Designing a minibinder for a DUF2877 protein

The target is a DUF2877 domain-containing protein from Thermanaerovibrio, possibly a single domain of it.

Target sequence: MRILGASSDLKSSTLRVREVHRRALNLEGPLGERYSLVTGPSMMGPRSALVDRLPVLPEGEMVKLEGGWDATYDPSLAGLRPRGRWRPLWLEWLELMDDPDLEVLRGPVRSGELMGLVGLGPGHTPAGDDLITGWLAARWTLGDLESTSRFLEGFDPGLTTWLGGDQMTWAARGFAWAPLKGLLSALSSSDPEGILDALGELEAVGHTSGRSCLVGLALGLEGAMEV

Starting binder, 86 residues: SLRARQDRELKAIARRVIQLRYRYGGQKQKNQAAGRPSRRARDRLASLERQAEATLRKLFRKARAYRNPKQLATAQRLQAFLRGLQ

Computed backbone of the complex, before any changes:
């Protein structure tokens, strides 16, 4: 295993393998914090390292990360201010998504209650958590820190998965995975080809995760839903 | 079903219109930043505009032929976006 690059917030630590996936190894630090080893730049996020290949390690195995990495991804959303010039066009892109697995989100979204989405849906990153992640990132970049703080105070991580809770927590604090930050960056610079590229990358994340995140982002930018 | 397959086809055409509009917008910004864009850059911009318009016309034709009012409304909204490319 060779580290090709790291998130700017990656720290040296001794970590335990918690989740083994085909393209990611999720590691748990001494305080329960998540670190990730990933095989693609589009999978980079907070506390992440890009590796040439994942080590073959079972759950429970210890991994030591020892500094000296090049920072190649900054997960911070600081300085981003999404602009509305291209919003009608990428909202039209969202309307063209055809994903019956997102139907479970309609009721809670219609109710307007963000907390009702926590843990909703199957898998390690439930679709409800992905929607909330996009929503929180949007509100954070618009300066609505009251809402993101209220989410952190009221959110019960026991109602969802470890990875889903981690994602939402980072987003509430103004940090995001590369596809989500990529879209927010392109919107902030009014870069139409950057928006197209980021939509494609985000839409390709997981079975429903990227599409759920896009819905949350749109709702958050519109100021819909409440914590 | 036949209607589901037709609707997926219309959505794919609509997504292509959106893709072309984004590429047109990007090329237009590059040409404006250059001040005096090359012939190749000017030809690419004109080509993207023609492709977006032709693809949009295809979307209108097929949405009408399939009697799909939802995607006809999509075509109308995309037409408004293309007219705003200027």
């Amino acid at each position: 295993m060779r580290i090709l690059g790291a998130s700017s917030d990656l720290k040296s630590s001794t970590l335990r393998v918690r989740e083994v996936h085909r393209r990611a190894l999720n590691l748990e630090g001494p305080l329960g914090e998540r670190y990730s080893l990933v095989t693609g730049p589009s999978m980079m996020g907070p506390r992440s390292a890009l590796v040439d290949r994942l080590p073959v390690l079972p759950e429970g195995e210890m991994v030591k990360l020892e500094g000296g990495w090049d920072a190649t991804y900054d997960p911070s959303l600081a300085g981003l201010r999404p602009r509305g010039r291209w919003r009608p066009l990428w909202l039209e892109w969202l309307e063209l998504m055809d994903d019956p697995d997102l139907e479970v989100l309609r009721g809670p979204v219609r109710s307007g209650e963000l907390m009702g989405l926590v843990g909703l849906g199957p898998g390690h990153t439930p679709a409800g958590d992905d929607l909330i992640t996009g929503w929180l990132a949007a509100r954070w970049t618009l300066g609505d820190l009251e809402s993101t703080s209220r989410f952190l105070e009221g959110f019960d991580p026991g109602l969802t998965t470890w990875l889903g809770g981690d994602q939402m927590t980072w987003a509430a604090r103004g940090f995001a995975w590369a596809p989500l930050k990529g879209l927010l960056s392109a919107l902030s610079s009014s870069d139409p080809e950057g928006i197209l590229d980021a939509l494609g990358e985000l839409e390709a994340v997981g079975h429903t995760s990227g599409r759920s995140c896009l819905v949350g982002l749109a709702l958050g930018l519109e100021g819909a839903m409440e914590v | 079903s036949l209607r589901a397959r037709q609707d997926r086809e219309l959505k794919a055409i609509a997504r292509r219109v959106i893709q072309l509009r984004y590429r047109y917008g990007g090329q237009k910004q590059k040409n404006q930043a250059a001040g005096r864009p090359s012939r190749r850059a000017r030809d690419r911009l004109a080509s993207l505009e023609r492709q977006a318009e032709a693809t949009l016309r295809k979307l209108f034709r097929k949405a009408r032929a399939y009697r799909n009012p939802k995607q006809l409304a999509t075509a109308q909204r995309l037409q408004a976006f293309l007219r705003g490319l200027q």

All structures and binding outcomes here are computed, not measured. The binder rests its first and third helices against a mostly helical surface. From helix 1, Ala14, Arg15, Ile18 and Tyr22 cover a hydrophobic patch that includes the target's Leu89, Trp93, Leu96 and Leu196. Helix 3 adds Leu78 and Phe81 near the target's Glu92. The binder's Lys11, Lys30 and Arg77 form salt bridges with the target's Asp98, Glu193 and Glu92, respectively.

Each design is made from, and compared with, the best so far, called the reference. Changed residues always belong to the binder.

1. The first design changes Tyr22 to Phe and Gly84 to Glu. Tyr22 sits among the target's Trp86, Leu89, Pro192, Ile195 and Leu196 and hydrogen-bonds to the Trp90 backbone, while Gly84 has no steady target contact. In the prediction, the pair appears to improve binding greatly. Phe22 gives up the hydrogen bond but adds nonpolar contact with Trp90 and Leu199; Glu84 stays out of the interface. This greasy pocket probably prefers a ring with no hydroxyl to bury, although the two changes are not separated. Both carry forward.

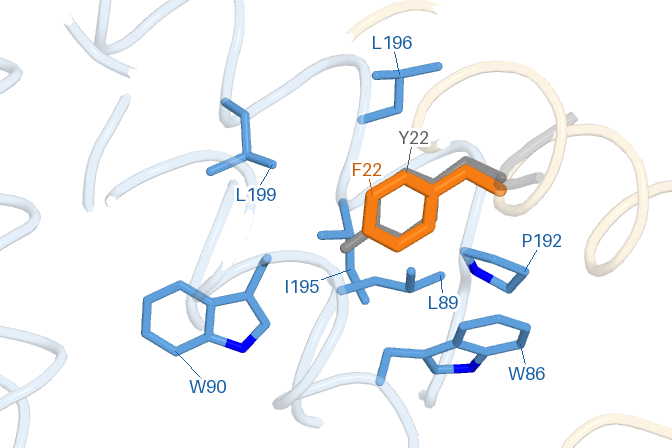
Tyr22 to Phe among the target's Trp86, Leu89, Trp90 and Leu199, with the old side chain gray, the new one orange and target residues blue. These views use one predicted model apiece and draw its polar contacts as dashes; the text follows the consensus of the predictions, so the two can differ.

2. Next come Gly26 to Asn and Lys70 to His. Gly26 grazes the target's Pro192 and Glu193, and Lys70 grazes its Glu95. Introduce both and you get a steep decline in predicted binding. Asn26 meets the target's Pro192, His70 brushes its Asp98, and the binder shifts, taking its Lys11 and Ala14 off the target's Leu96. A side chain at position 26 may crowd the helix out of place, though His70 could contribute.

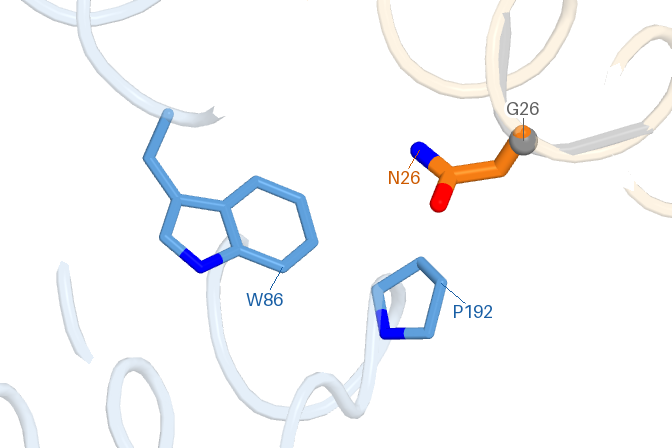
Gly26 to Asn near the target's Trp86 and Pro192, with the old binder laid onto the new pose.

3. This design changes Gln27 to His and Leu78 to Pro. Gln27 only skims the target's Glu193, while Leu78 rests against its Glu92. Relative to the reference, predicted binding deteriorates sharply. No reliable bound arrangement emerges, so there are no new contacts to read. Proline lacks the backbone NH that a helix needs, making disruption of helix 3 the likelier cause.

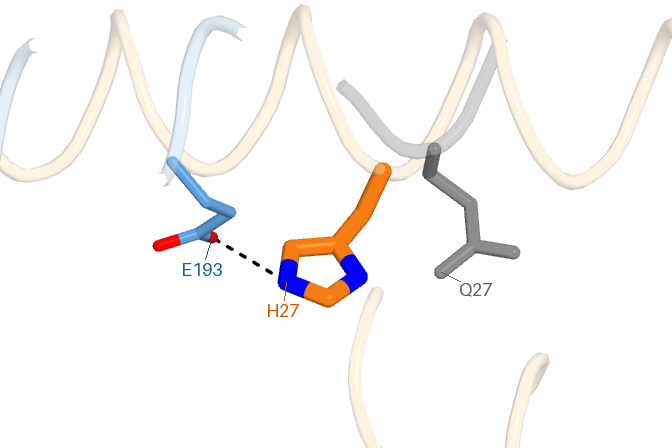
Gln27 to His, shown with the target's Glu193.

4. Gln19, which touches the target's Trp93 and Leu196, changes to Glu. The substitution is about neutral for predicted affinity, so the reference stays. Glu19 keeps Leu196 but loses Trp93. Elsewhere, the binder's Lys11 and Arg23 gain salt bridges to the target's Asp98 and Glu193. Either these offset the loss or the contact with Trp93 matters little here.

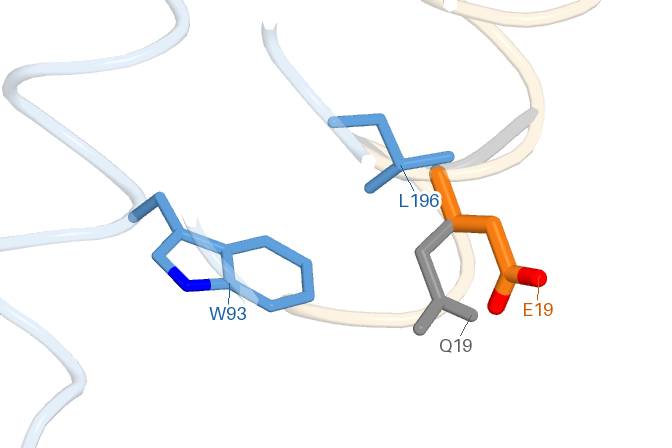
Gln19 to Glu beside the target's Trp93 and Leu196.

5. Here the change is Lys11 to Glu, where the lysine lies along the target's Leu96. Against the reference, the predicted advantage goes to the reference by a wide margin. Glu11 hardly reaches Leu96. The shorter side chain offers less nonpolar surface, and its negative charge is probably repelled by the target's nearby Asp98.

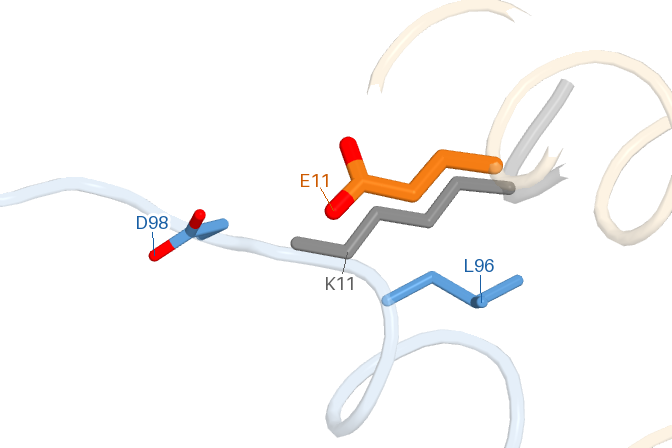
Lys11 to Glu near the target's Leu96 and Asp98.

6. This design changes Gln19 to Thr, again at the residue touching the target's Trp93 and Leu196. It appears to have essentially no effect on computed binding and is not kept. Like glutamate, threonine retains only Leu196. Since two quite different side chains can let go of Trp93, that contact seems dispensable at position 19.

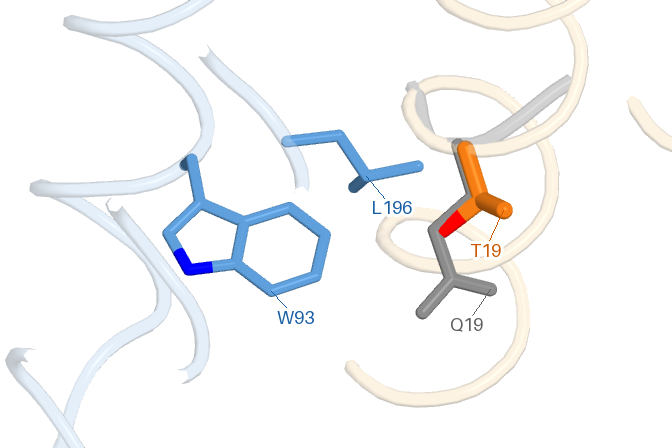
Gln19 to Thr beside the target's Trp93 and Leu196.

7. Arg21, which leans on the target's Leu89, becomes the subject with Arg21 to Ile. Make this change and you get an improvement in predicted binding. Ile21 touches the same leucine, and the binder's Lys11 gains a salt bridge with the target's Asp98. That bridge also appears in design 4 without a net benefit, so the likelier explanation is that a compact hydrocarbon suits Leu89 better than a flexible, charged chain. Ile21 joins the reference.

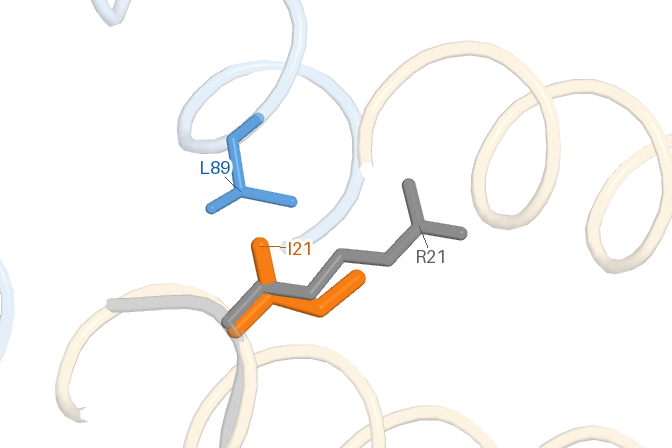
Arg21 to Ile against the target's Leu89.

8. Now Ile21 to Tyr is paired with Gly26 to Phe. Ile21 contacts the target's Leu89, and Gly26 lies just within reach of its Pro192 and Glu193. Compared with the reference, modelled binding deteriorates. Tyr21 keeps Leu89, while Phe26 presses against the target's Glu193, which loses its salt bridge to the binder's Lys30. The ring at 26 may obstruct that pairing, but Tyr21 could share the blame.

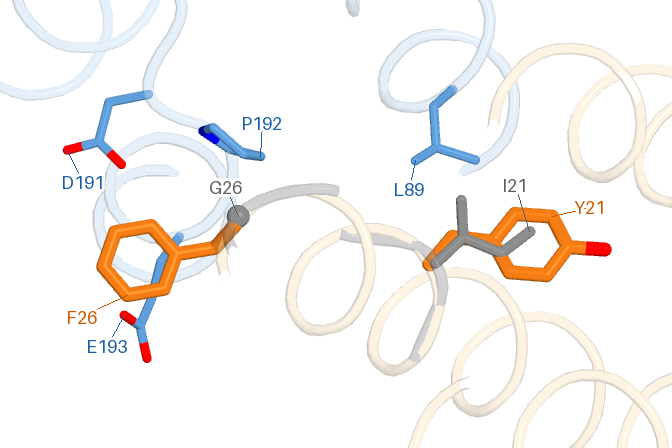
Ile21 to Tyr and Gly26 to Phe, with the target's Leu89, Pro192 and Glu193.

9. Two changes fall in helix 3: Thr74 to Tyr and Phe81 to Met. Thr74 brushes the target's Glu92, and Phe81 covers its Trp86, Pro88 and Leu89. The substitutions reduce predicted affinity. Tyr74 hydrogen-bonds to the Glu92 backbone and reaches Leu96, while Met81 trades Trp86 for Glu92. The binder's Lys11 loses the target's Leu96, perhaps displaced by the tyrosine. New contacts can come at the expense of existing ones.

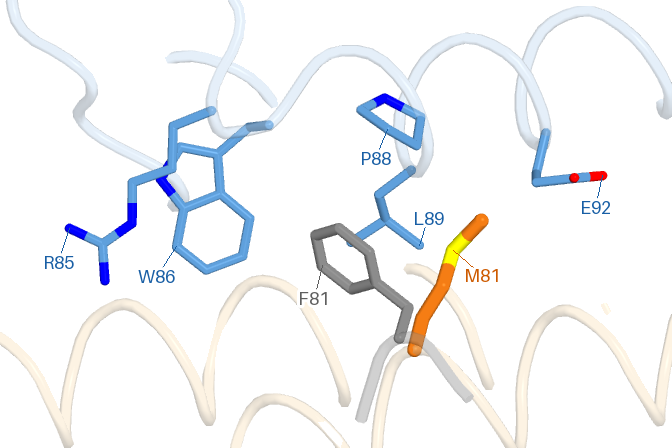
Phe81 to Met beside the target's Trp86, Pro88, Leu89 and Glu92.

10. The change is Ile18 to Val, at a residue nestled against the target's Leu89, Glu92 and Trp93. Set against the reference, the prediction is roughly a tie, and Ile18 stays. Valine keeps Leu89 and Trp93 but no longer reaches Glu92. The hydrophobic contacts seem to be the ones that count, and the smaller branched side chain still supplies them.

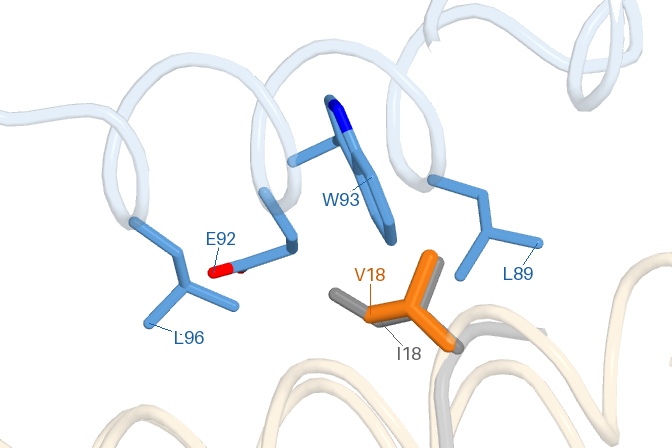
Ile18 to Val among the target's Leu89, Glu92 and Trp93.

11. This design changes Phe81 to Ile, replacing the ring that meets the target's Trp86, Pro88 and Leu89. It appears to leave predicted binding about where it is, and is not adopted. Ile81 holds Pro88 and Leu89, while the target's Trp86 instead gains a hydrogen bond with the binder's Gln29. An aromatic ring seems unnecessary at position 81.

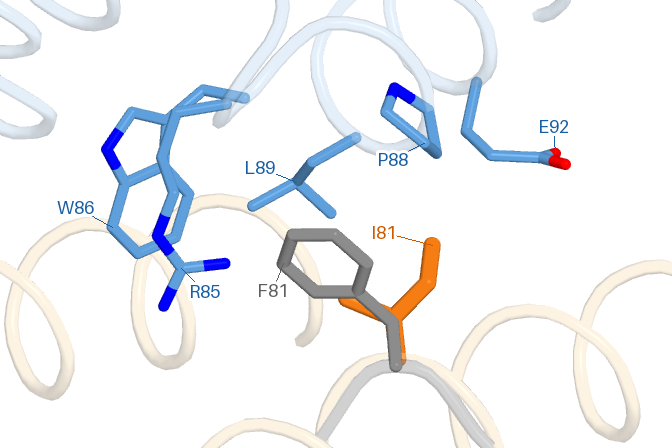
Phe81 to Ile near the target's Trp86, Pro88 and Leu89.

12. Phe22 to Tyr comes with Lys30 to Ile. Phe22 fills the pocket bounded by the target's Trp86, Trp90, Ile195 and Leu199, and Lys30 pairs with its Glu193. Introduce these and you get a decline in predicted binding. Tyr22 restores the hydrogen bond to the Trp90 backbone, while Ile30 has no lasting target contact. Burying the hydroxyl and losing the salt bridge are both plausible costs.

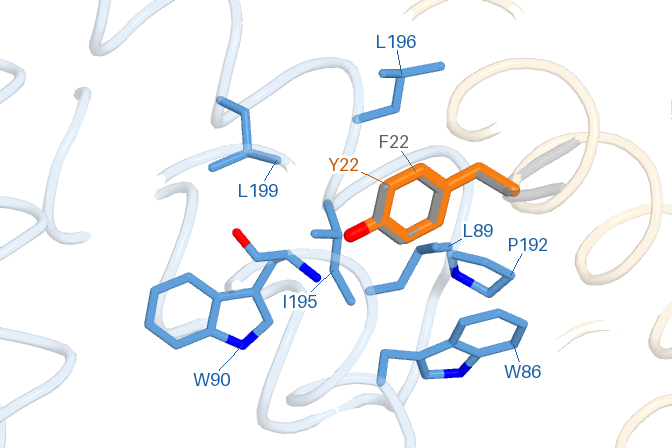
Phe22 to Tyr among the target's Trp86, Trp90, Ile195 and Leu199.

13. A single change, Phe22 to Arg, replaces the ring in that same pocket. Relative to the reference, computed binding deteriorates severely. Arg22 keeps only Leu199 of its former neighbours and forms a salt bridge with the target's Glu203. The binder shifts, pulling its Ala14 and Arg15 off the target's Leu96. The charge probably cannot be buried, and new salt bridges do not repay the lost hydrophobic contact.

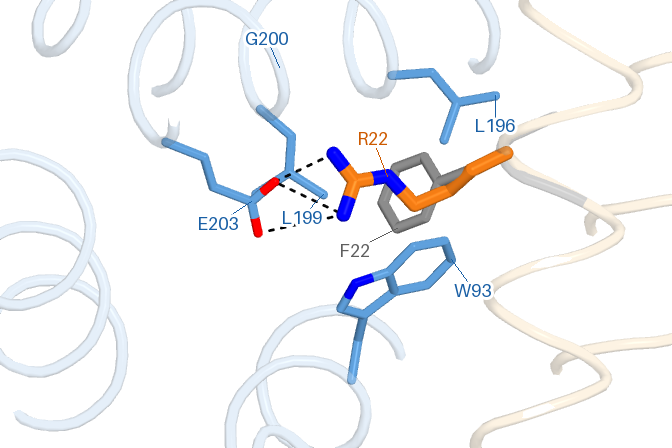
Phe22 to Arg near the target's Leu199 and Glu203, with the old binder laid onto the new pose.

14. This design combines Arg15 to Lys with Leu85 to Asn. Arg15 lies across the target's Trp93 and Leu96 and pairs with its Glu203; Leu85 touches its Trp86. The substitutions are close to neutral for predicted affinity and are not kept. Both new residues retain these contacts. Lysine, like arginine, offers a nonpolar stem with a positive tip, and position 85 seems tolerant of a polar residue.

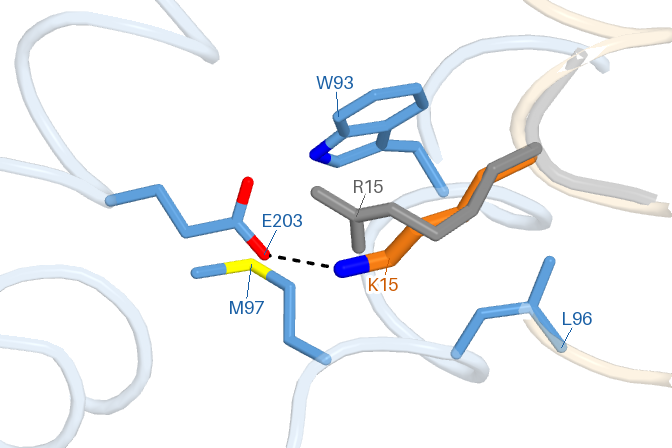
Arg15 to Lys with the target's Trp93, Leu96 and Glu203.

15. Next are Phe81 to Val and Leu85 to Ala. Both original residues touch the target's Trp86, and Phe81 also meets its Pro88 and Leu89. Against the reference, predicted binding comes out about even, so the reference stands. Val81 keeps only Leu89, Ala85 still touches Trp86, and the binder's Gln29 again hydrogen-bonds to that tryptophan. Bulk at this end of helix 3 apparently adds little.

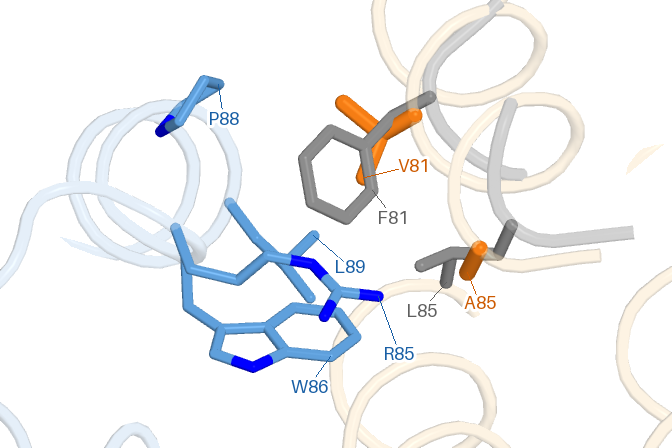
Phe81 to Val and Leu85 to Ala near the target's Trp86, Pro88 and Leu89.

16. Phe22 to Tyr is now paired with Leu78 to Phe. Phe22 occupies the hydrophobic pocket, and Leu78 adjoins the target's Glu92. The pair appears to impair binding in the prediction. Tyr22 hydrogen-bonds to the target's Trp90 backbone but loses Leu199, while Phe78 adds contact with its Leu89. Together with designs 1 and 12, this suggests that Phe suits position 22 better than Tyr, though each comparison includes a second change.

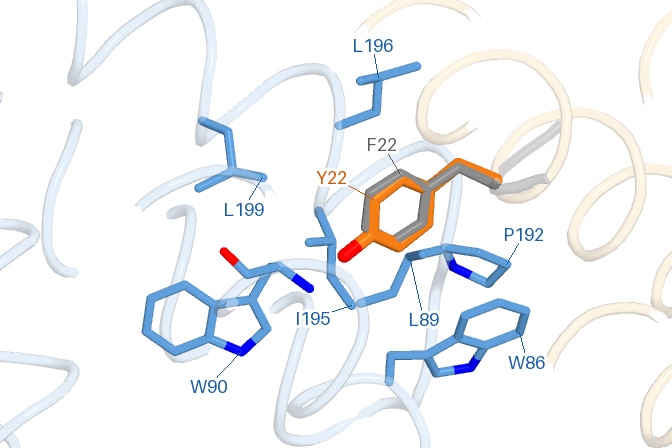
Phe22 to Tyr with the target's Trp90, Leu196 and Leu199.

17. This design changes Gln19 to Tyr and Gly26 to Tyr. Gln19 touches the target's Trp93 and Leu196, and Gly26 skims its Pro192 and Glu193. Introduce both and you get a large decline in predicted binding. Tyr19 keeps only Leu196, and Tyr26 presses on Pro192 and Glu193. The binder's Arg23 loses the target's Leu196, and its Lys30 loses the Glu193 salt bridge. Crowding at 26 is again a likely cause, although a bulky Tyr19 may also interfere.

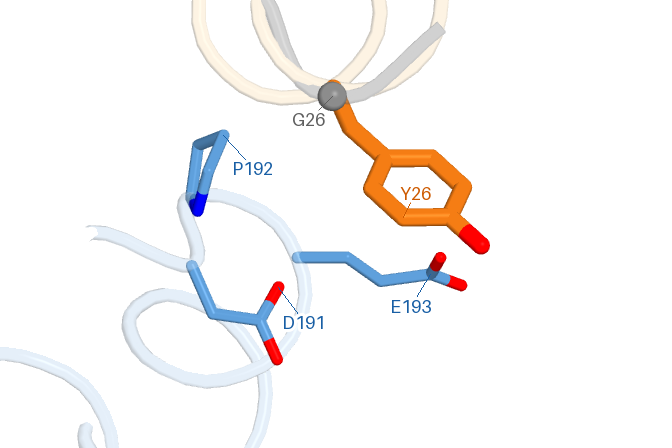
Gly26 to Tyr beside the target's Asp191, Pro192 and Glu193.

18. Ile18 to Tyr comes with Gln29 to Met. Ile18 sits against the target's Leu89, Glu92 and Trp93; Gln29 touches its Pro192 and hydrogen-bonds to the Ser190 backbone. Relative to the reference, predicted binding falls steeply. Tyr18 reaches the target's Trp90, and Met29 meets Trp86 but cannot keep the hydrogen bond. The binder's Gln19, Ile21 and Phe22 lose the target's Trp93, Leu89 and Leu199, respectively, suggesting that the large ring props helix 1 away from the surface.

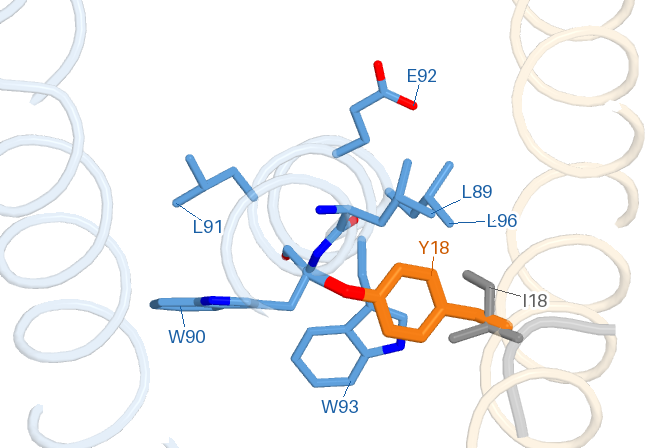
Ile18 to Tyr among the target's Leu89, Trp90, Glu92 and Trp93.

The best overall is design 7, which carries Arg21 to Ile, Tyr22 to Phe and Gly84 to Glu. It is predicted to bind far better than the start, with a confidently modelled interface.

Final sequence: SLRARQDRELKAIARRVIQLIFRYGGQKQKNQAAGRPSRRARDRLASLERQAEATLRKLFRKARAYRNPKQLATAQRLQAFLRELQ

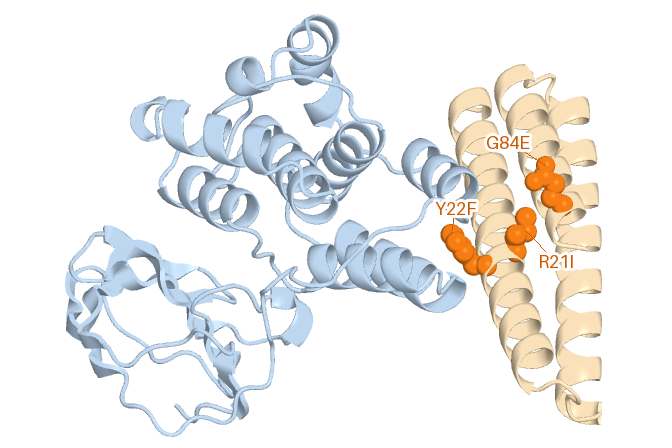
The final complex, with the target pale blue, the binder pale orange and side chains that differ from the start as orange spheres.

For this target, the predictions favor a closely fitted hydrophobic face on helix 1. Binder position 22 anchors it, with Phe the best residue tried in the pocket around the target's Trp90, Ile195 and Leu199. Ile or Val at 18 and Ile at 21 suit the target's Leu89.

Around this core, the predictions favor long, positive side chains that match the acidic rim: Lys11 by the target's Asp98, Arg or Lys at 15 by its Glu203, and probably Lys30 by its Glu193. The binder's Arg77 and Leu78 support the interface at the target's Glu92, while positions 19, 81 and 85 accept several smaller or similarly sized residues.

The clearest things to avoid are a negative charge at 11 and arginine at 22. Paired changes also argue, less firmly, against Tyr at 18 or 22, proline within helix 3, and replacing Gly26 with something larger. Added contacts are no guide on their own, since several designs that gain them disturb the existing fit and are predicted to bind less well.